# Nanobody design against a YgiT-type zinc finger protein

A tyrosine on a β-strand of the target, a bacterial YgiT-type zinc finger domain-containing protein, sits between the first two binding loops of a nanobody (VHH). Nearby lie a second strand with an available backbone edge and an acidic helix. All structures here are computed, and any gain or loss of binding is a prediction, not a measurement.

Target sequence: MKCMSCKYGEMEEAKTTYFAQLNDCYVIIENVPCMKCSQCGDEFLKSSAAEKIDDILDGIEKIASKIYILDYATAA

Starting nanobody: QVQLQESGGGLVQPGGSLRLSCAASGTSSIFYNVGWYRQAPGKERELVASITINGILAYAESVEGRFTISRDNVKNTLYLQMNSLKPEDTAMYYCRDRQTGSWGQGTQVTVSS

Folding the sequences together gives this model.
Amino acid sequence: MKCMSCKYGEMEEAKTTYFAQLNDCYVIIENVPCMKCSQCGDEFLKSSAAEKIDDILDGIEKIASKIYILDYATAA
Amino acid sequence: QVQLQESGGGLVQPGGSLRLSCAASGTSSIFYNVGWYRQAPGKERELVASITINGILAYAESVEGRFTISRDNVKNTLYLQMNSLKPEDTAMYYCRDRQTGSWGQGTQVTVSS
């Protein structure tokens, strides 16, 4: 599969760390599955992973804490 | 306050191209995690493309290879380049600022012969 950004690299399975700054807190989600370009290093999430992350962030926005560090596999 | 204003929608024939823009104002910006979503009549709103503060990308499977998300931090503007448009891309397109959870007003894209 070719990289959508550079059009040259092959996409490889990898893990990445997702960062979000929200109004009330900071969120770090570790071990997020992604595809990484072997040439340019751009990282892509599947839409299902991006939507799961949206759900995780929506839940956190209702809780008053400053910093959350979560693992993708165990995050609700 | 941050306001998100989408523009660039319109009527286009299948195979055509459009470039959507989302302008943000104030000190809050499209610099953080941002994305494009769309909603067709009778359907749920779905993610089209997103980009994080550190550049992680996501695209809906149905738009991979055809759409490109980008942003210009100088102009405080998020873009969606849409190529090879299909009738199933017809929808109201929204930008979202994940920091505030805010949505824009939307811009209509209609792909019809």

Numbering runs sequentially along each chain, not by an antibody scheme. Every mutation is in the nanobody, and each mutant is built on the baseline, the best design up to that point.

## The strand edge and its flanks

In the starting model, the nanobody's CDR2 pairs with the target strand around Glu43, Phe44 and Leu45. CDR1 meets the strand carrying the target's Tyr18, and CDR3 reaches the target's helical Asp54 and Asp58.

Computationally, the mutant carrying Ile56 to Val, Leu57 to Ala and Thr100 to Leu compares very unfavorably with the baseline. It yields no reliable model of the complex. Ile56 normally rests on the target's Thr16, Glu43 and Leu45, while the nanobody's Leu57 pairs with that strand and covers Phe44. Shortening both may leave the pairing poorly supported.

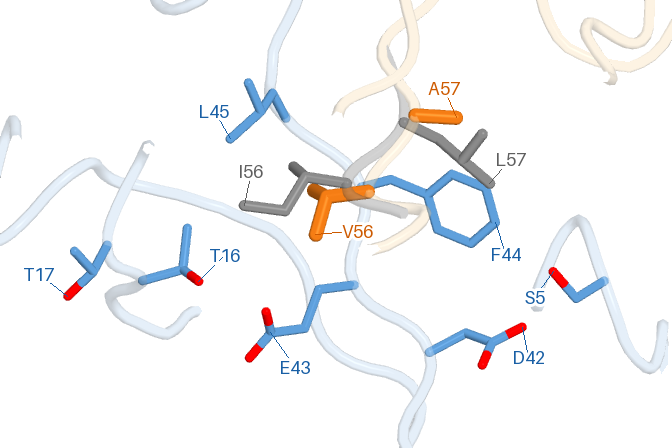
Ile56 to Val and Leu57 to Ala near the target's Thr16, Glu43, Phe44 and Leu45, with old side chains gray, new ones orange and target residues blue. These views use one predicted model apiece and draw its polar contacts as dashes; the text goes by what most predictions agree on, which may be fewer bonds.

The Tyr32 to His, Asn33 to Arg and Gly55 to Ser mutant is dropped, with far weaker predicted binding. Its placement on the target is uncertain. In the baseline, Asn33 hydrogen-bonds to the target's Tyr18 and the backbone of Phe19, and a long arginine may not fit that spacing.

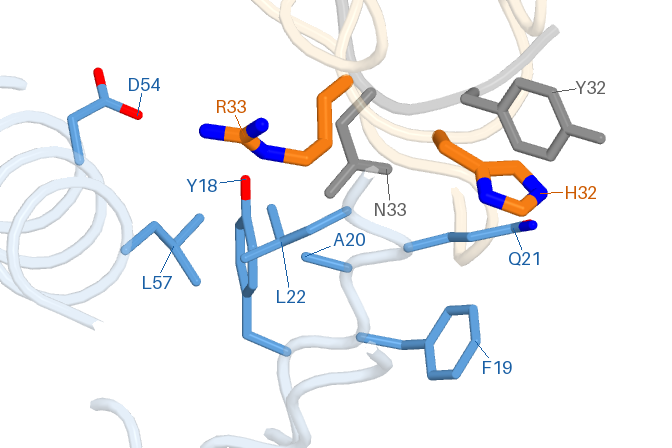
Asn33 to Arg and Tyr32 to His near the target's Tyr18, Phe19 and Gln21.

Tyr32 to Trp, Leu57 to Ile and Tyr59 to Ala together hurt predicted binding. Trp32 adds contact with the target's Ala20, and Ile57 keeps the strand pairing. Ala59, however, only grazes the target's Met4 and no longer covers Phe44, so lost aromatic packing is a plausible cause.

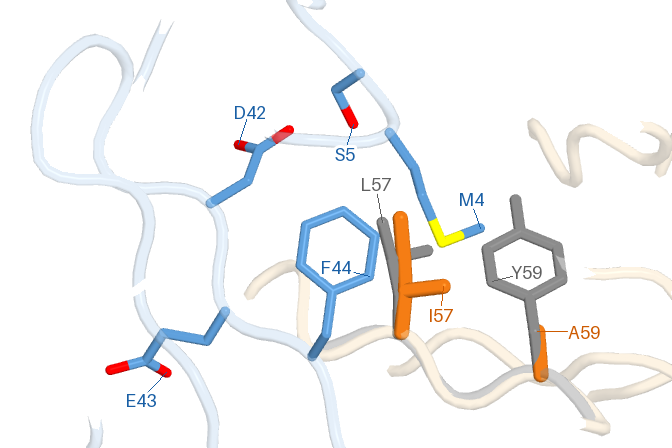
Leu57 to Ile and Tyr59 to Ala near the target's Met4 and Phe44.

With Thr52 to Tyr, Tyr59 to Asn and Thr100 to Trp, the nanobody is computed to bind far less well than the baseline. No dependable pose emerges. A bulky ring may crowd the spot where Thr52 meets the target's Tyr18, and asparagine offers little nonpolar surface to the target's Met4 and Phe44.

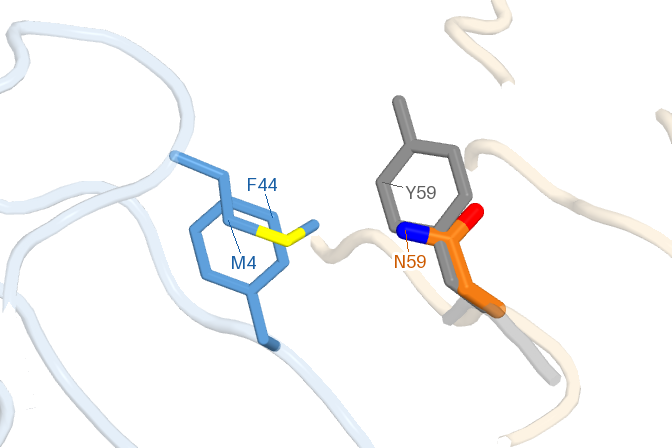
Tyr59 to Asn beside the target's Met4 and Phe44.

The Tyr32 to His, Leu57 to Ile and Ala58 to Gly mutant is set aside, as it is predicted to bind worse. His32 and Gly58 retain only faint contact with the target's Gln21 and Leu45, respectively, and position 57 loses its backbone bond to the target's Glu43. Isoleucine kept that bond in the previous Ile57 mutant, which suggests that the flexible glycine next door loosens the strand.

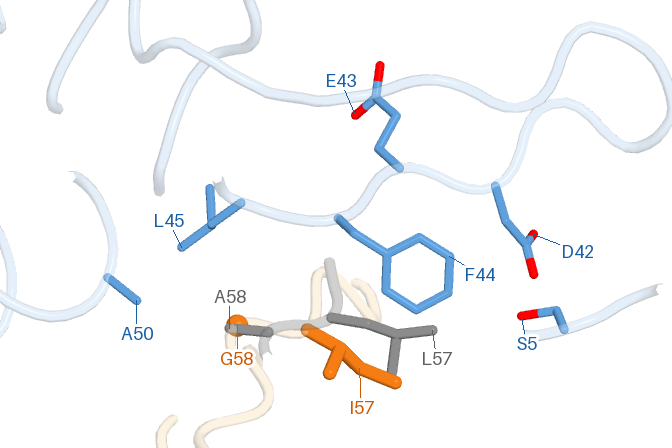
Leu57 to Ile and Ala58 to Gly near the target's Glu43, Phe44 and Leu45.

## CDR1, CDR3 and the acidic helix

The combination of Asn33 to Trp, Ile53 to Val and Arg98 to Leu sharply hurts computed binding. The complex cannot be modelled with confidence. Tryptophan is probably too large for Asn33's niche by the target's Tyr18, and leucine cannot replace Arg98's salt bridges to the target's Asp54 and Asp58.

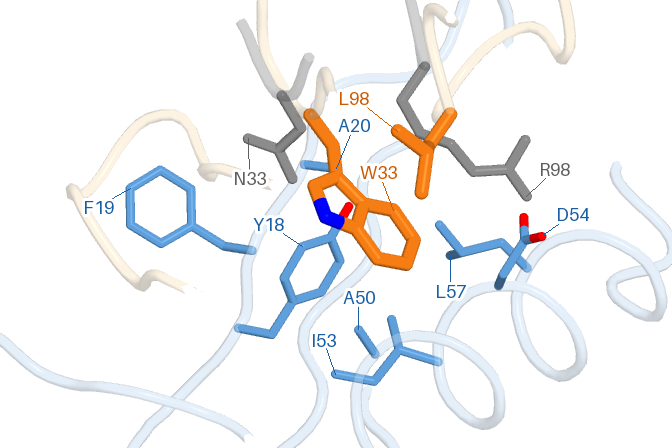
Asn33 to Trp and Arg98 to Leu near the target's Tyr18, Phe19 and Asp54.

Computationally, the mutant with Tyr32 to Leu, Arg98 to Lys and Gln99 to Asp falls below the baseline. Lys98 bridges to the target's Asp54 but not Asp58. Asp99 still touches the target's Gln21 but loses Leu22 and the backbone bond to Asn23. The nanobody's bonds from Asn33 to target Tyr18 and from Leu57 to target Glu43 also disappear, suggesting that the whole interface shifts.

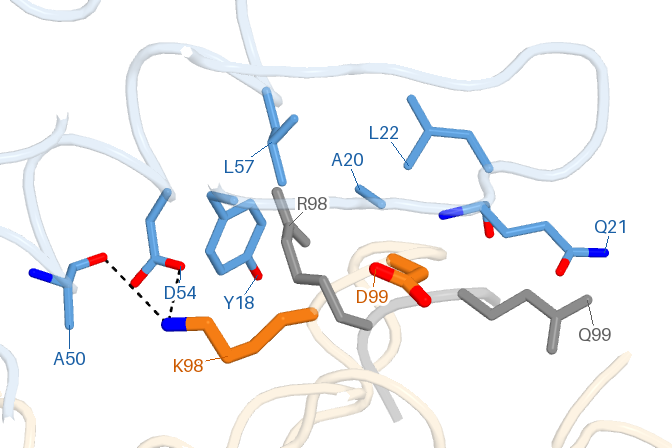
Arg98 to Lys and Gln99 to Asp near the target's Gln21, Leu22 and Asp54.

The Asn33 to Phe, Tyr59 to Gln and Gln99 to His mutant is discarded, with much poorer predicted binding. It has no trustworthy pose. Phenylalanine's side chain cannot make Asn33's hydrogen bonds, and glutamine removes the ring that covers the target's Met4 and Phe44. Either could account for the loss.

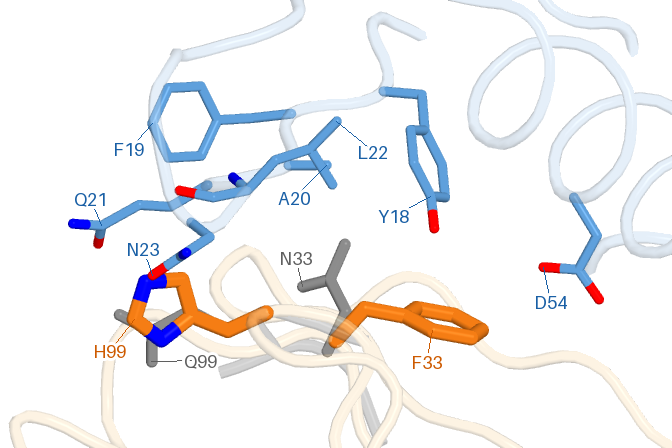
Gln99 to His and Asn33 to Phe near the target's Tyr18, Phe19, Gln21 and Asn23.

Introducing Tyr32 to Leu, Ile53 to Phe and Ala58 to Tyr lowers predicted binding. The model is too uncertain to show new contacts. Ala58's methyl group lies against the target's Leu45, where a tyrosine may simply lack room.

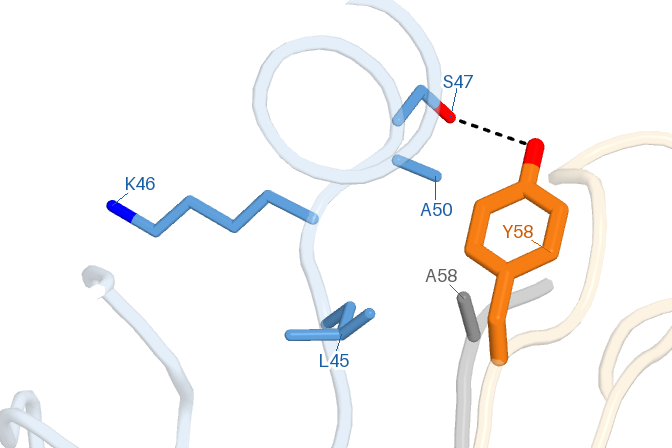
Ala58 to Tyr near the target's Leu45, Ser47 and Ala50.

A nanobody carrying Tyr32 to Leu, Arg98 to Lys and Gln99 to Thr is computed to bind less well than the baseline. It differs from the earlier Lys98 mutant only at position 99, and this time no reliable pose appears. Threonine, like aspartate, may be too short to lie along the target's Gln21 as glutamine does.

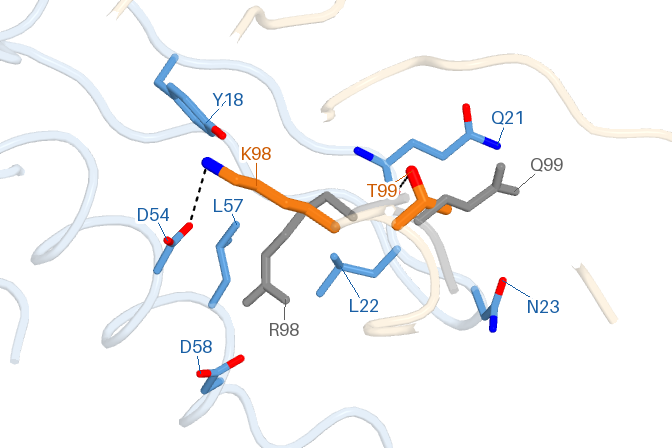
Arg98 to Lys and Gln99 to Thr near the target's Gln21, Leu22, Asp54 and Asp58.

## The CDR2 turn and its neighbors

The Asn54 to Gln, Gly55 to Arg and Gly101 to Gln mutant is kept, with stronger predicted binding. None of the old residues makes more than faint contact. Gln54 now lies against the target's Phe19 and hydrogen-bonds to its backbone. Arg55 forms a salt bridge with the target's Asp42 and extends the backbone pairing at Glu43, while Gln101 hydrogen-bonds to the target's Glu61. Longer polar side chains seem to reach unused partners, though their separate contributions are unknown. All three mutations enter the baseline.

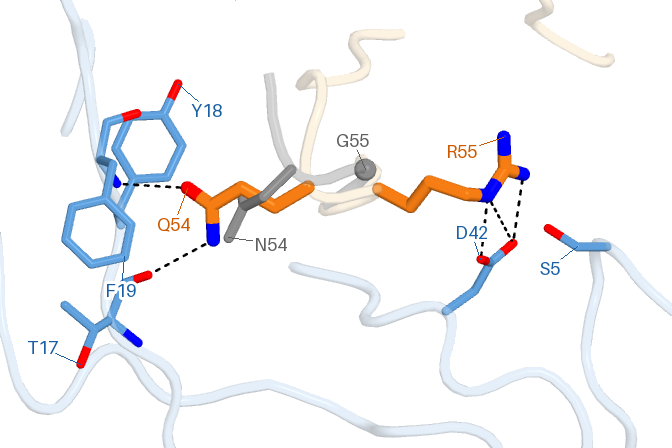
Gly55 to Arg and Asn54 to Gln near the target's Thr17, Phe19 and Asp42.

Gln54 to Asp, Arg55 to Ser and Ala58 to Gly together greatly reduce predicted binding. No convincing complex is found. Serine cannot form the salt bridge to the target's Asp42, and aspartate is shorter than glutamine and has no side-chain donor for the target's backbone at Phe19.

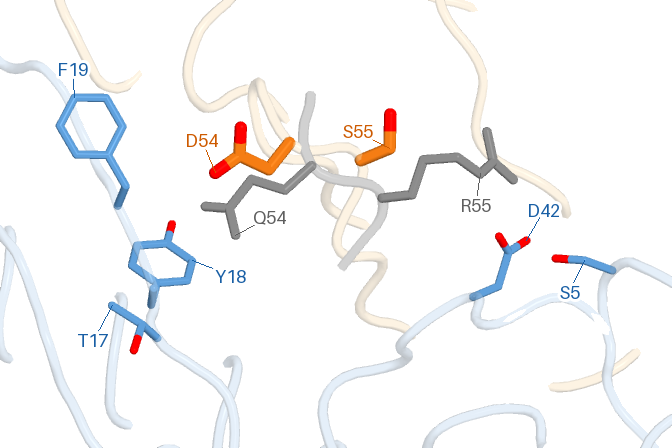
Arg55 to Ser and Gln54 to Asp near the target's Phe19 and Asp42.

Computationally, the mutant carrying Asn33 to Ser, Ile56 to Val and Arg96 to Tyr compares unfavorably with the baseline. Ser33 keeps the hydrogen bond to the target's Tyr18, and Val56 still packs against Tyr18 and Leu45. Tyr96 makes no lasting contact where arginine bridged the target's Asp54 and Asp58, so the missing charge is the likeliest explanation.

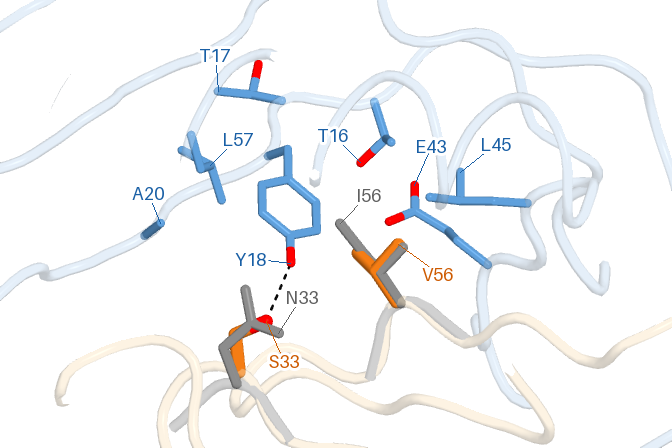
Ile56 to Val and Asn33 to Ser near the target's Tyr18 and Leu45.

The Arg55 to Phe, Ile56 to Leu and Thr100 to Ile mutant is dropped, as its predicted binding is far weaker. Phe55 only brushes the target's Glu43, giving up both the backbone bond there and the salt bridge to Asp42. Leu56 leaves the target's Tyr18 for Thr16 and Glu43, and Ile100 finds no steady partner. An uncharged ring appears to be a poor match for this acidic patch.

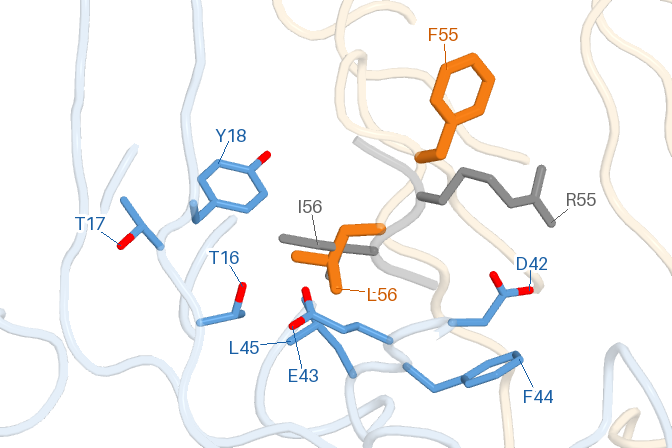
Ile56 to Leu and Arg55 to Phe near the target's Tyr18, Asp42 and Glu43.

Combining Ile56 to Phe, Ala58 to Gly and Arg96 to Lys badly hurts computed binding. The pose is unresolved. Phenylalanine may overfill the space between the target's Tyr18 and Leu45, and glycine removes the methyl that meets Leu45. Lysine keeps the charge but may not span the target's Asp54 and Asp58 as arginine's broad tip does.

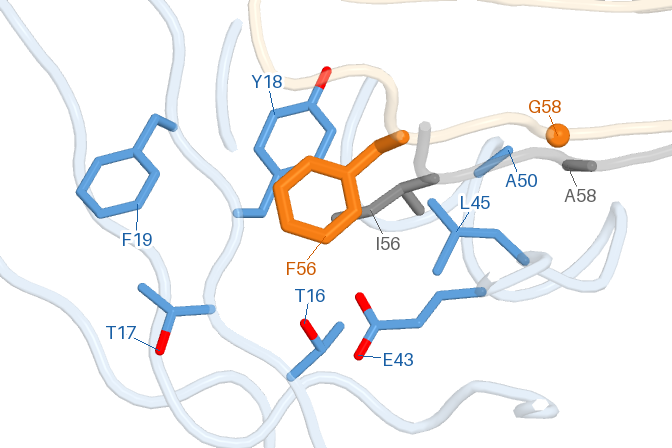
Ile56 to Phe and Ala58 to Gly near the target's Tyr18 and Leu45.

## The loops around both strands

With Tyr32 to Lys, Arg98 to Ser and Gln99 to Glu, the nanobody is computed to bind better than the baseline. Lys32 has little contact with the target's Gln21, and Ser98 trades arginine's salt bridges for a hydrogen bond to the target's Asp54. Glu99 packs against the target's Ala20 and Gln21 and bonds to the Gln21 backbone.

The nanobody's framework also gains contacts, Tyr37 with the target's Glu51 and Leu47 with Ala50 and Glu51. A small residue at 98 may let it settle closer to the helix while Arg96 supplies the charge, but the contacts do not fully explain the gain. All three mutations are carried forward.

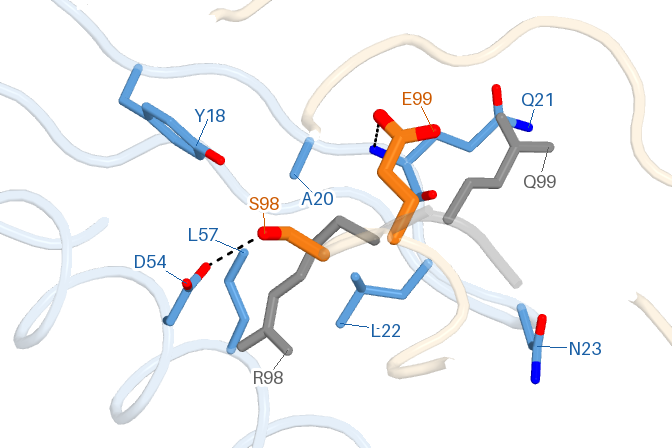
Arg98 to Ser and Gln99 to Glu near the target's Ala20, Gln21 and Asp54.

The Asn33 to Met, Arg55 to Ser and Tyr59 to Asn mutant is set aside, with much weaker predicted binding. It cannot be placed reliably. It removes the side chains that bond to the target's Tyr18, pair with Asp42 and cover Met4, so no one mutation can be blamed.

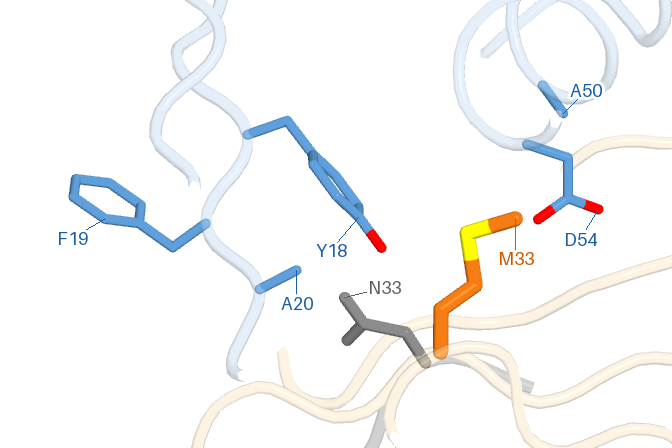
Asn33 to Met near the target's Tyr18 and Phe19.

Arg55 to Gly, Tyr59 to Phe and Glu99 to Tyr together cause a large fall in predicted binding. Tyr99 lies along the target's Gln21, Leu22 and Asn23 and hydrogen-bonds to Asn23. But Gly55 loses hold of the target's Asp42 and Glu43, Phe59 keeps Met4 without Phe44, and Ile56 slips off the target's Tyr18. The losses in CDR2 apparently outweigh the new CDR3 contacts.

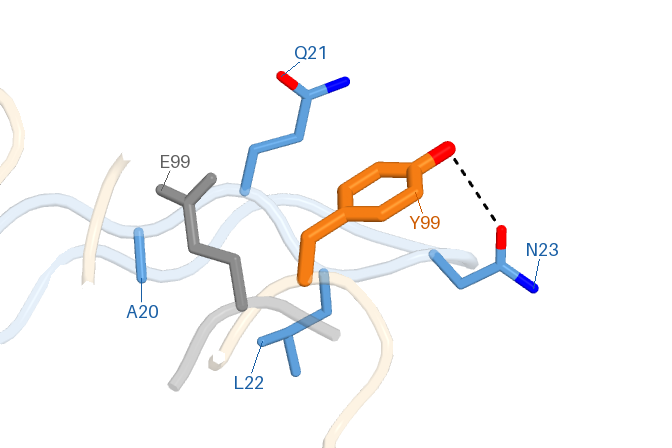
Glu99 to Tyr beside the target's Gln21, Leu22 and Asn23.

Computationally, the mutant carrying Phe31 to Leu, Val34 to Ala and Leu57 to Phe compares favorably with the baseline. Positions 31 and 34 have no steady target contact before or after. Phe57 keeps leucine's packing on the target's Asp42 and Phe44 and its backbone bonds to Glu43 and Leu45. A broader ring may cover Phe44 better, or CDR1 may adjust internally, but the contacts do not reveal the cause. The three mutations are retained.

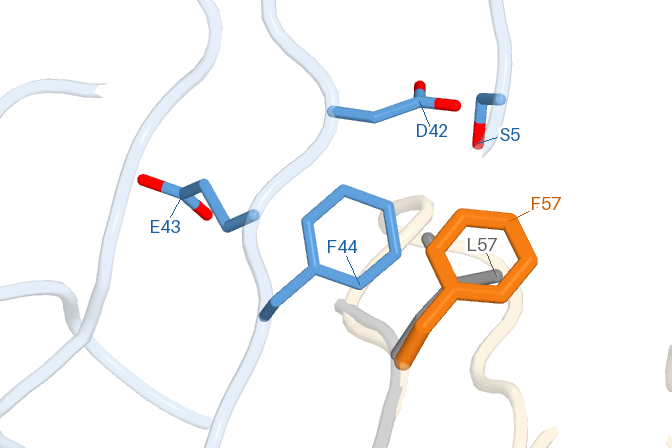
Leu57 to Phe near the target's Asp42, Glu43 and Phe44.

## The assembled interface

That last mutant is the best design overall, with a confidently modelled interface and far better predicted binding than the start. It combines Leu31, Lys32, Ala34, Gln54, Arg55, Phe57, Ser98, Glu99 and Gln101.

Final nanobody: QVQLQESGGGLVQPGGSLRLSCAASGTSSILKNAGWYRQAPGKERELVASITIQRIFAYAESVEGRFTISRDNVKNTLYLQMNSLKPEDTAMYYCRDSETQSWGQGTQVTVSS

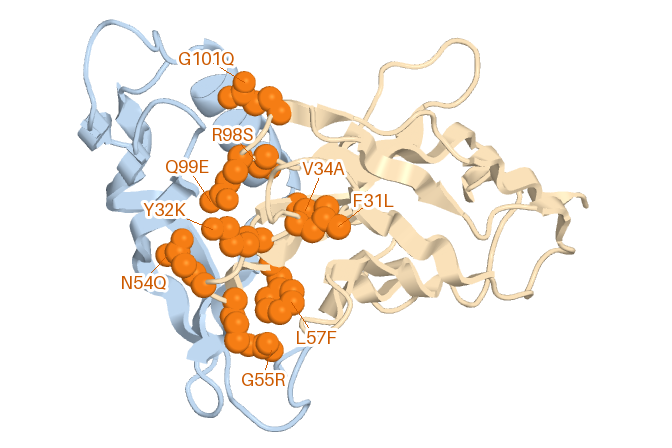
The final complex, with the target pale blue, the nanobody pale orange and side chains that differ from the start as orange spheres.

## What the target asks of a binder

Mutations always come in groups, so preferences at single positions are inferences. The predictions favor a CDR2 that pairs with the target's backbone at Glu43 and Leu45. That means arginine at nanobody position 55 for the target's Asp42, isoleucine at 56 between Tyr18 and Leu45, and a large hydrophobic residue such as phenylalanine at 57 over Phe44. Alanine suits position 58, and tyrosine at 59 covers the target's Met4.

Along the target's Tyr18 strand, the models favor compact Asn33 and Thr52 in the nanobody, with the longer Gln54 and Glu99 reaching backbone groups. At the helix, they favor the nanobody's Arg96 bridging the target's Asp54 and Asp58, supported by its Ser98, Gln101 and framework Tyr37 and Leu47. Position 98 need not be charged, and position 32 need not be aromatic.

The changes to avoid, each seen only in mutants with poorer predicted binding, are bulky residues at 33, glycine or tyrosine at 58, large hydrophobic residues at 100, and replacements of Arg55, Ile56, Tyr59 or Arg96.